Designing a minibinder against a B12-binding domain

The target is a bacterial B12-binding domain-containing protein.

Target sequence: MAERMPRILLAKLGHGHKEALLNLAKRLGDAGFEIVYTELEDPQAIVGTAIQESVDHIGITVLEDGDIGPVEQIKNFLDDGEESHITIAVGGLIEREQLEELKGMGVDACFPRGTSFDELIRWAQENIASRGPTSLQGK

Starting binder sequence: SRIRPDESPEENIRRLLKGLSLMFAWYLEGERNPKKLSAAERERRLRIFLDFARSTGEKLREVLAQ

In silico complex, binder last:
């Protein structure tokens, strides 16, 4: 049976690096993911978009002047809405101290500053799968 | 298309309405606290919500046409 492509919502917190984000989106697309890109940074808006688009994963890139506080709110909105099957990964300009904070928020992965796109794509290929009737249900 | 053909029509409708409800709550939060947001930011949130609502309606129409 044909499998639908896993769908990723790419979101950002902060400013700058738009070409790099679009390049990441293109490379993820080339790797077999359907990419939804959003400029929205408010947690409810990000989660609303993720639900509307029926994504399997939210990839959050922290950029210049970005704060990781919204990540916890995004996780909370997903849990409260019974959408915990949507996984979260956080990367970008992440300092060592922030990695521990992110792990405490219950995200599924966090990637320190300097993680290559190849490493991110490999993680996505190994860890993000689509949901729905085209997958093996009841197992 | 962003509707999921692997979901039943009922599941698609419920998911779309859940997303819209969350976006509406986000918009209303801004309206209930007018001193917290500039007039420009409140207008931005309205435009985002209205575009989201329009997109939801288009997707619902697509689901109901199946």
């Amino acid at each position: 049976m044909a499998e639908r492509m896993p769908r990723i919502l790419l979101a950002k917190l902060g400013h700058g690096h738009k070409e790099a984000l679009l390049n990441l989106a293109k490379r993820l697309g080339d790797a077999g993911f359907e990419i939804v890109y959003t400029e929205l940074e408010d947690p409810q808006a990000i989660v609303g978009t993720a639900i509307q688009e029926s994504v399997d994963h939210i990839g959050i890139t922290v950029l210049e002047d970005g704060d990781i506080g919204p990540v916890e709110q995004i996780k909370n909105f997903l849990d409260d809405g019974e959408e915990s099957h949507i996984t979260i990964a956080v990367g970008g300009l992440i300092e060592r101290e922030q990695l521990e904070e992110l792990k405490g928020m219950g995200v599924d992965a966090c990637f320190p500053r300097g993680t290559s796109f190849d490493e991110l794509i490999r993680w996505a290929q190994e860890n993000i799968a689509s949901r729905g009737p085209t997958s093996l249900q009841g197992k | 298309s962003r509707i999921r053909p692997d979901e039943s029509p009922e599941e698609n409708i419920r998911r779309l309405l859940k997303g819209l409800s969350l976006m509406f709550a986000w918009y209303l939060e801004g309206e209930r606290n007018p001193k917290k947001l500039s007039a420009a930011e409140r207008e931005r949130r309205l435009r985002i919500f209205l575009d989201f609502a329009r997109s939801t309606g288009e997707k619902l129409r697509e689901v109901l046409a199946q």

All structures and binding outcomes here are computed, not measured.

The first trial compares R15->Q + M23->F with the starting binder, our initial parent sequence; the computed outcome is negative for binding. In the binder's first helix, F23 adds packing against target L40 and T49. Q15 reaches target E83 but gives up arginine's hydrogen bonds to S54 and the backbone of I51 and Q52, which may outweigh the gain.

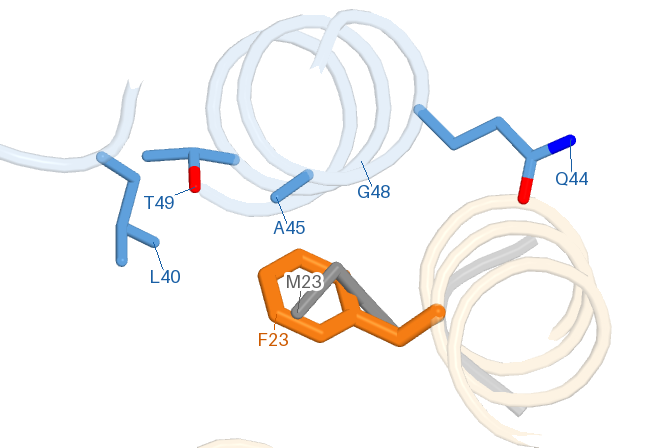
M23->F, with the old side chain in gray, the new in orange, and target L40, A45, G48 and T49 in blue. These views use one predicted model apiece and draw its polar contacts as dashes; the discussion ignores those that don't recur across predictions.

With R2->W + L22->S in the sequence, predicted affinity is lower. W2, in the binder's opening loop, settles against target E53. Leucine 22 covers target Q44, V47, G48 and F77, whereas serine only grazes that largely nonpolar patch and probably suits it poorly.

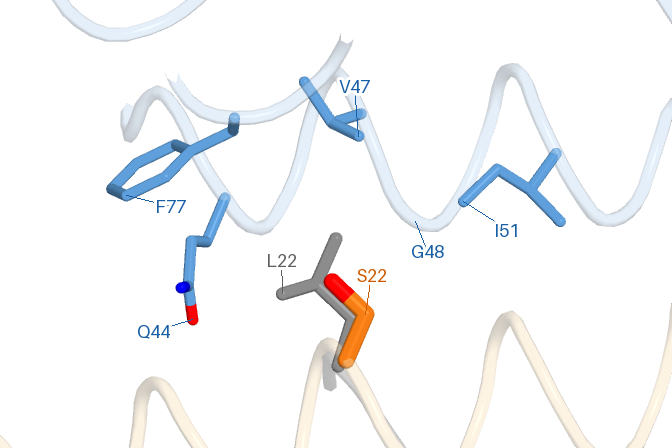
L22->S beside target Q44, V47, G48 and F77.

E29->Y + K59->E is expected to weaken binding. Y29 finds no lasting partner. In the binder's second helix, K59 rests on target Q52 and forms a salt bridge with E53. Glutamate does neither, plausibly because its charge now matches that of E53.

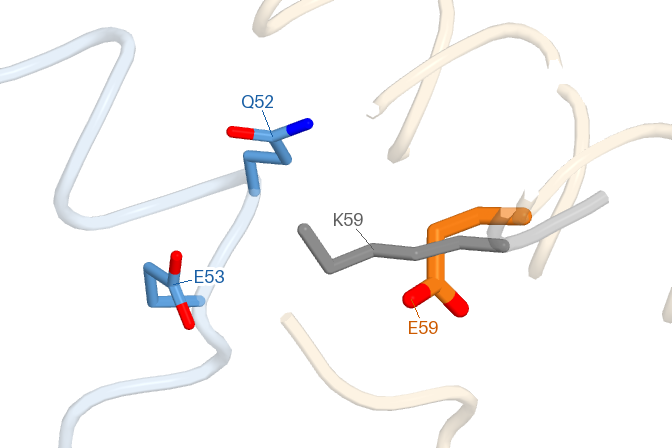
K59->E beside target Q52 and E53.

Next comes D6->L + R15->V; binding drops sharply, per the model. The substitutions remove the side chains that pair with target R4 and hydrogen-bond to I51, Q52 and S54. This binder cannot be placed reliably, so its new contacts are unknown.

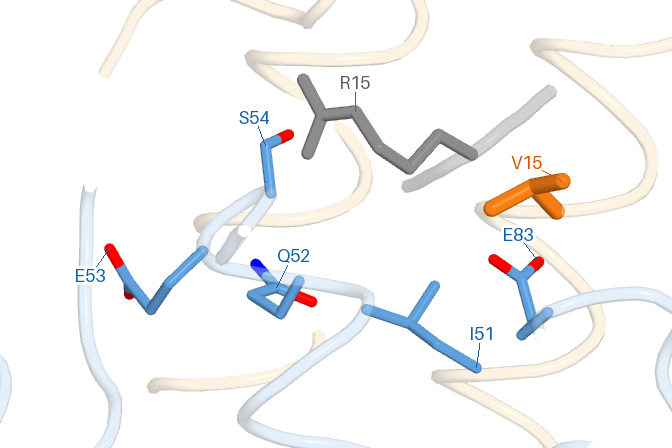
R15->V with target I51, Q52, S54 and E83.

Computed against the parent sequence, F52->S + S55->Y is negative for binding. On the second helix, serine 52 hydrogen-bonds to target Q52 but loses the ring's packing across G48, T49 and Q52. Y55 offers no stable contact in exchange.

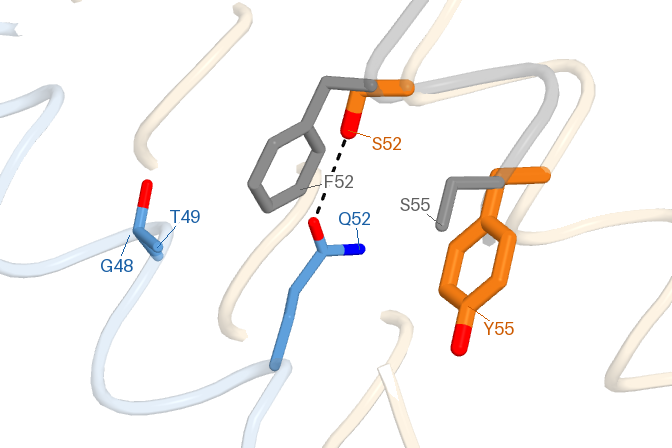
F52->S + S55->Y beside target G48, T49 and Q52.

Once L16->T + F52->N is in place, modelled affinity is lower. Binder position 16 only brushes target Q52 either way, and N52 does no more than that. Losing nonpolar packing at position 52 is again a likely cost.

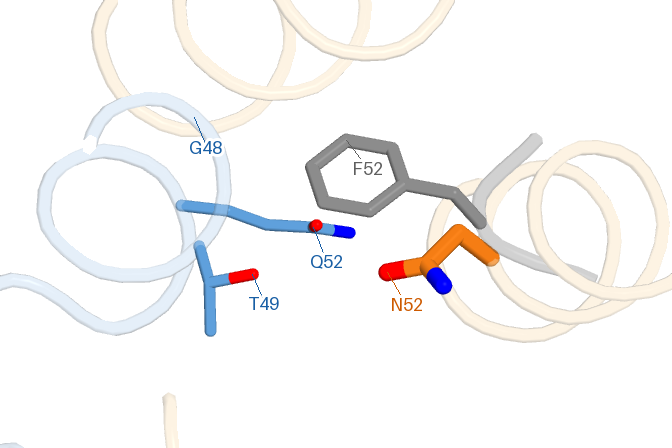
F52->N beside target G48, T49 and Q52.

E7->L is expected to improve binding, and it joins the parent sequence. This loop leucine has no steady target contact, so the benefit seems indirect. Binder R2 now lies against target R7, while binder R4 hydrogen-bonds to target H85 and escapes the like charge of target R4.

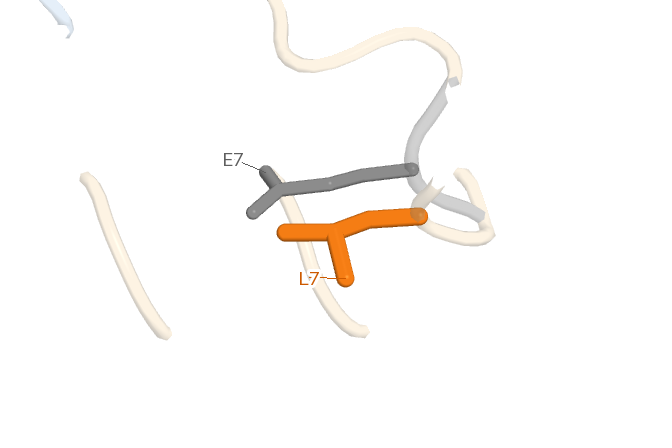
E7->L, with the old binder overlaid on the new pose.

The next trial tests S1->R + R2->H; binding falls steeply, per the model. In the parent sequence, R2 forms salt bridges with target E34 and E53. Histidine, shorter and mostly neutral, manages just a hydrogen bond to target R7, and the new R1 hardly reaches the surface.

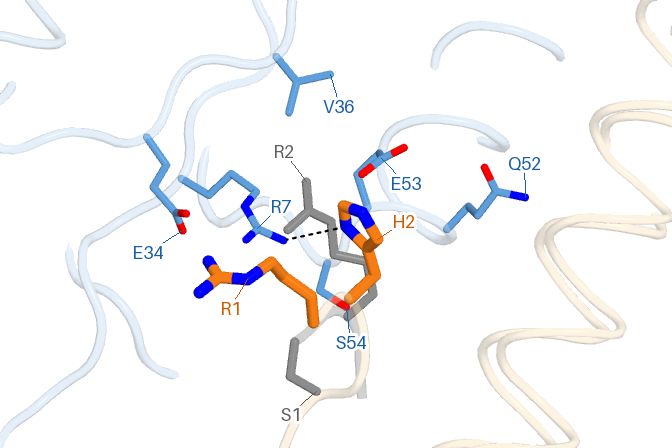
S1->R + R2->H near target R7, E34 and E53.

For R15->K + L22->R, the computed outcome is strongly negative for binding. K15 pairs with target E83 but drops the hydrogen bonds to I51 and S54. R22 keeps leucine's packing partners and hydrogen-bonds to target Q44, though its charge may sit uncomfortably beside V47 and F77.

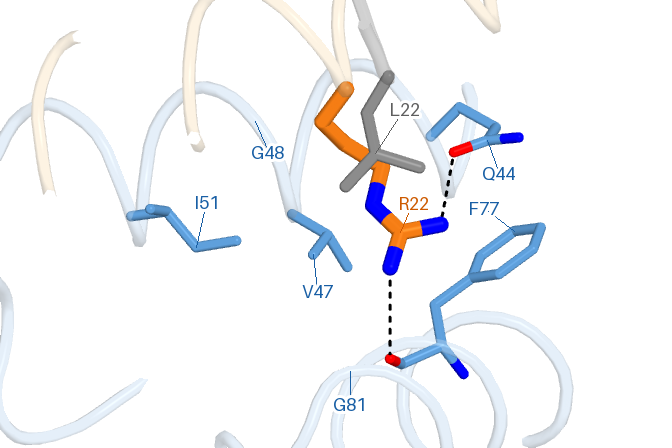
L22->R among target Q44, V47, G48 and F77.

With P5->A + R44->I in the sequence, predicted affinity is much lower. Alanine loses the loop proline's contact with target P133, and I44 loses a faint touch on target L40. Proline's rigidity may help position the loop, since binder R4 also lets go of target H85.

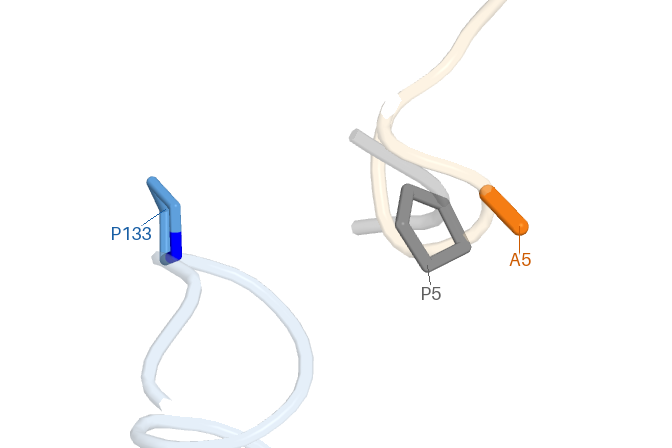
P5->A beside target P133.

R2->H + L22->Y is expected to leave binding about as is, and the parent sequence stays. H2 again forfeits the salt bridges, while Y22 extends leucine's packing to target I51. A gain may be cancelling a loss, but neither substitution is tested alone.

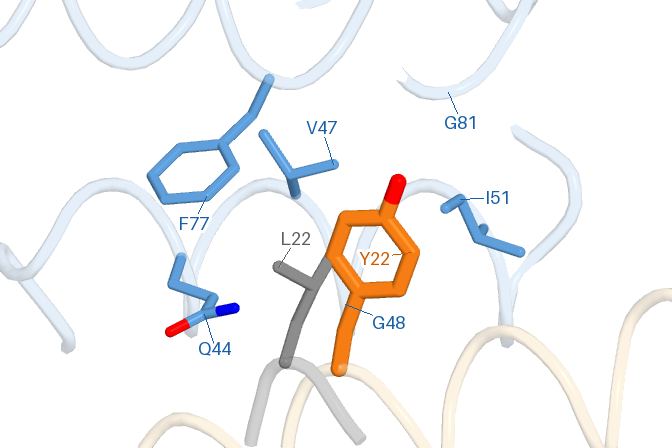
L22->Y among target Q44, V47, I51 and F77.

On trying R2->E + F52->Q, modelled binding drops a long way. E2 forms a salt bridge with target R7 but sits near the like-charged E53. Glutamine at binder position 52 merely skims the target's own Q52, giving up phenylalanine's packing.

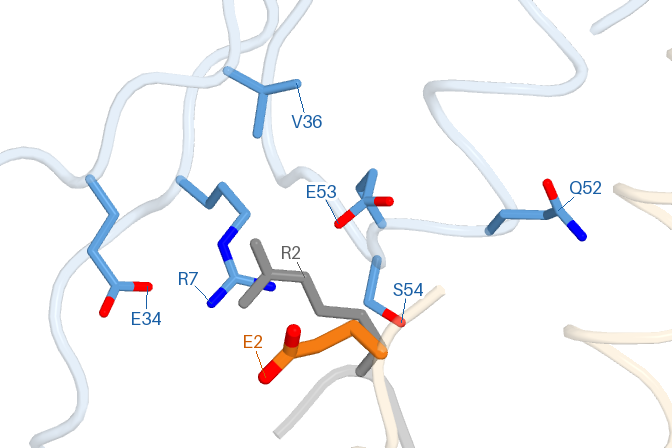
R2->E near target R7, E34, Q52 and E53.

Compared with the parent sequence, R2->H + D6->V computes as negative for binding. Neither new loop residue holds on to the target. D6 has only a marginal contact in this parent, so the loss of R2's salt bridges is the likelier explanation.

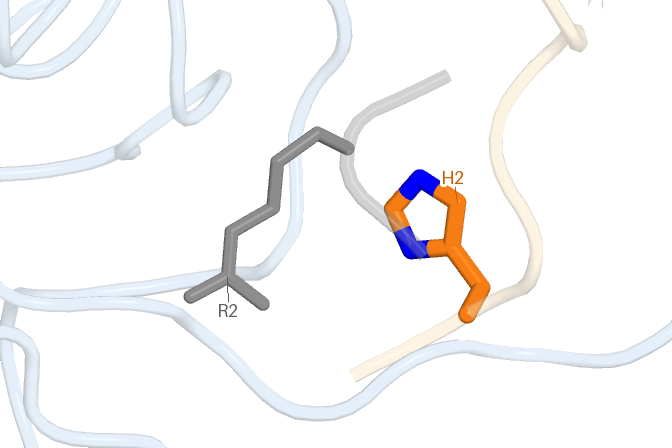
R2->H, with the old binder overlaid on the new pose.

Once R15->L + L22->M is introduced, expected affinity is lower. L15 still leans on target I51, but its side chain cannot donate arginine's hydrogen bonds. M22 keeps most of leucine's partners, missing target F77.

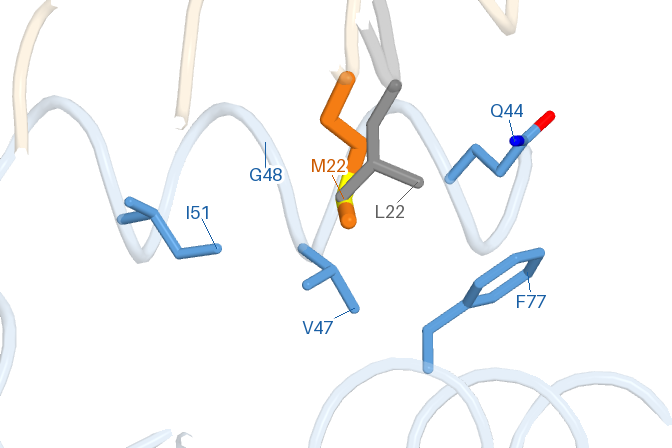
L22->M beside target Q44, V47, G48 and F77.

L22->V + F24->R is expected to improve binding, and both substitutions enter the parent sequence. The smaller V22 contacts only target Q44 and G48, and position 24 has no steady target contact before or after. The loop also shifts, with binder R4 replacing R2 against the side of target R7. These contacts do not clearly explain the gain.

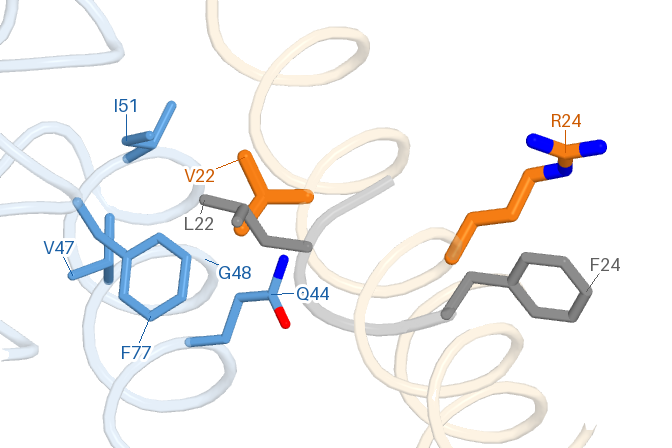
L22->V + F24->R with target Q44, V47, G48 and F77.

Next comes E11->I + F52->V; binding rises, per the model, and the pair is carried forward. V52 retains packing on target Q52 while leaving G48 and T49. In the first helix, I11 meets target P133, where glutamate had no lasting contact. Binder L7 now rests on target P133 and L136, and binder R14 on G138, suggesting a useful new foothold near the target's C-terminus.

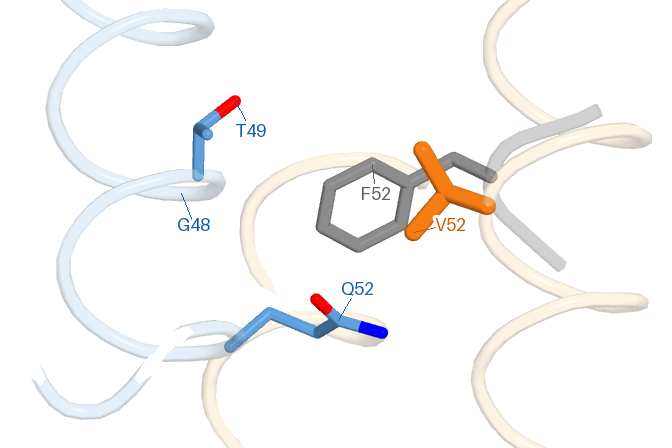
F52->V beside target G48, T49 and Q52.

Computed against the parent sequence, K18->T + M23->Y is strongly negative for binding. T18 still touches target I51 but loses lysine's salt bridge to E83 and hydrogen bond to the G81 backbone. Y23 trades target A45 for packing and a hydrogen bond at T49, and binder L7 comes away from target P133 and L136. Any of these changes could contribute.

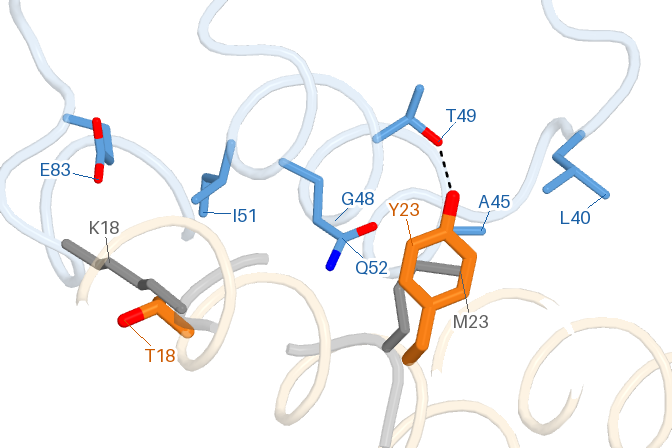
K18->T + M23->Y with target A45, T49, I51 and E83.

With R4->L + I48->W in the sequence, predicted affinity is far lower. W48 lies against target L40, as isoleucine does. Binder L4 touches target R4 and S54 but loses arginine's salt bridge to D56 and hydrogen bonds to S54, S130 and R131, probably the larger cost.

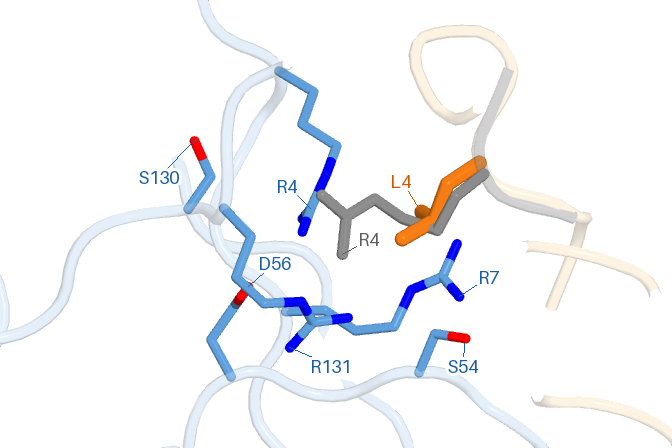
Binder R4->L near target S54, D56, S130 and R131.

The best design overall carries E7->L + E11->I + L22->V + F24->R + F52->V and is predicted to bind far better than the start.

Final binder sequence: SRIRPDLSPEINIRRLLKGLSVMRAWYLEGERNPKKLSAAERERRLRIFLDVARSTGEKLREVLAQ

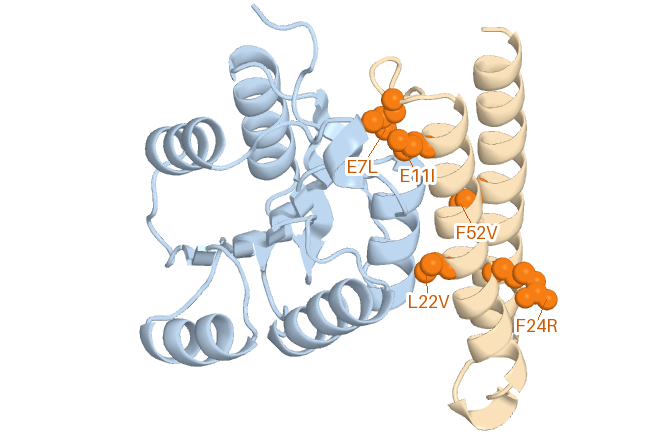
The final complex, with the target in pale blue, the binder in pale orange and the substituted side chains as orange spheres.

The predictions favor a binder that lays nonpolar side chains along the target's L40 to Q52 stretch and surrounds them with charged ones. Binder V22, M23, W26, I48 and V52 supply that center. Bulk does not appear essential: valine serves at positions 22 and 52, whereas designs with serine or arginine at 22, a polar residue at 52 or an aromatic ring at 23 all fare worse. Nonpolar L7 and I11 add a second patch around target P133.

Around the center, the predictions favor long, positive side chains: binder R4 for target D56 and nearby backbone groups, R15 and K18 for E83, R45 for D42, and K59 for E53. Replacing binder R4, R15, K18 or K59 looks best avoided, even with lysine at 15, and the loop's R2 and P5 seem worth keeping. Only E7->L is tested alone, so the other preferences are inferences from paired substitutions and modelled contacts.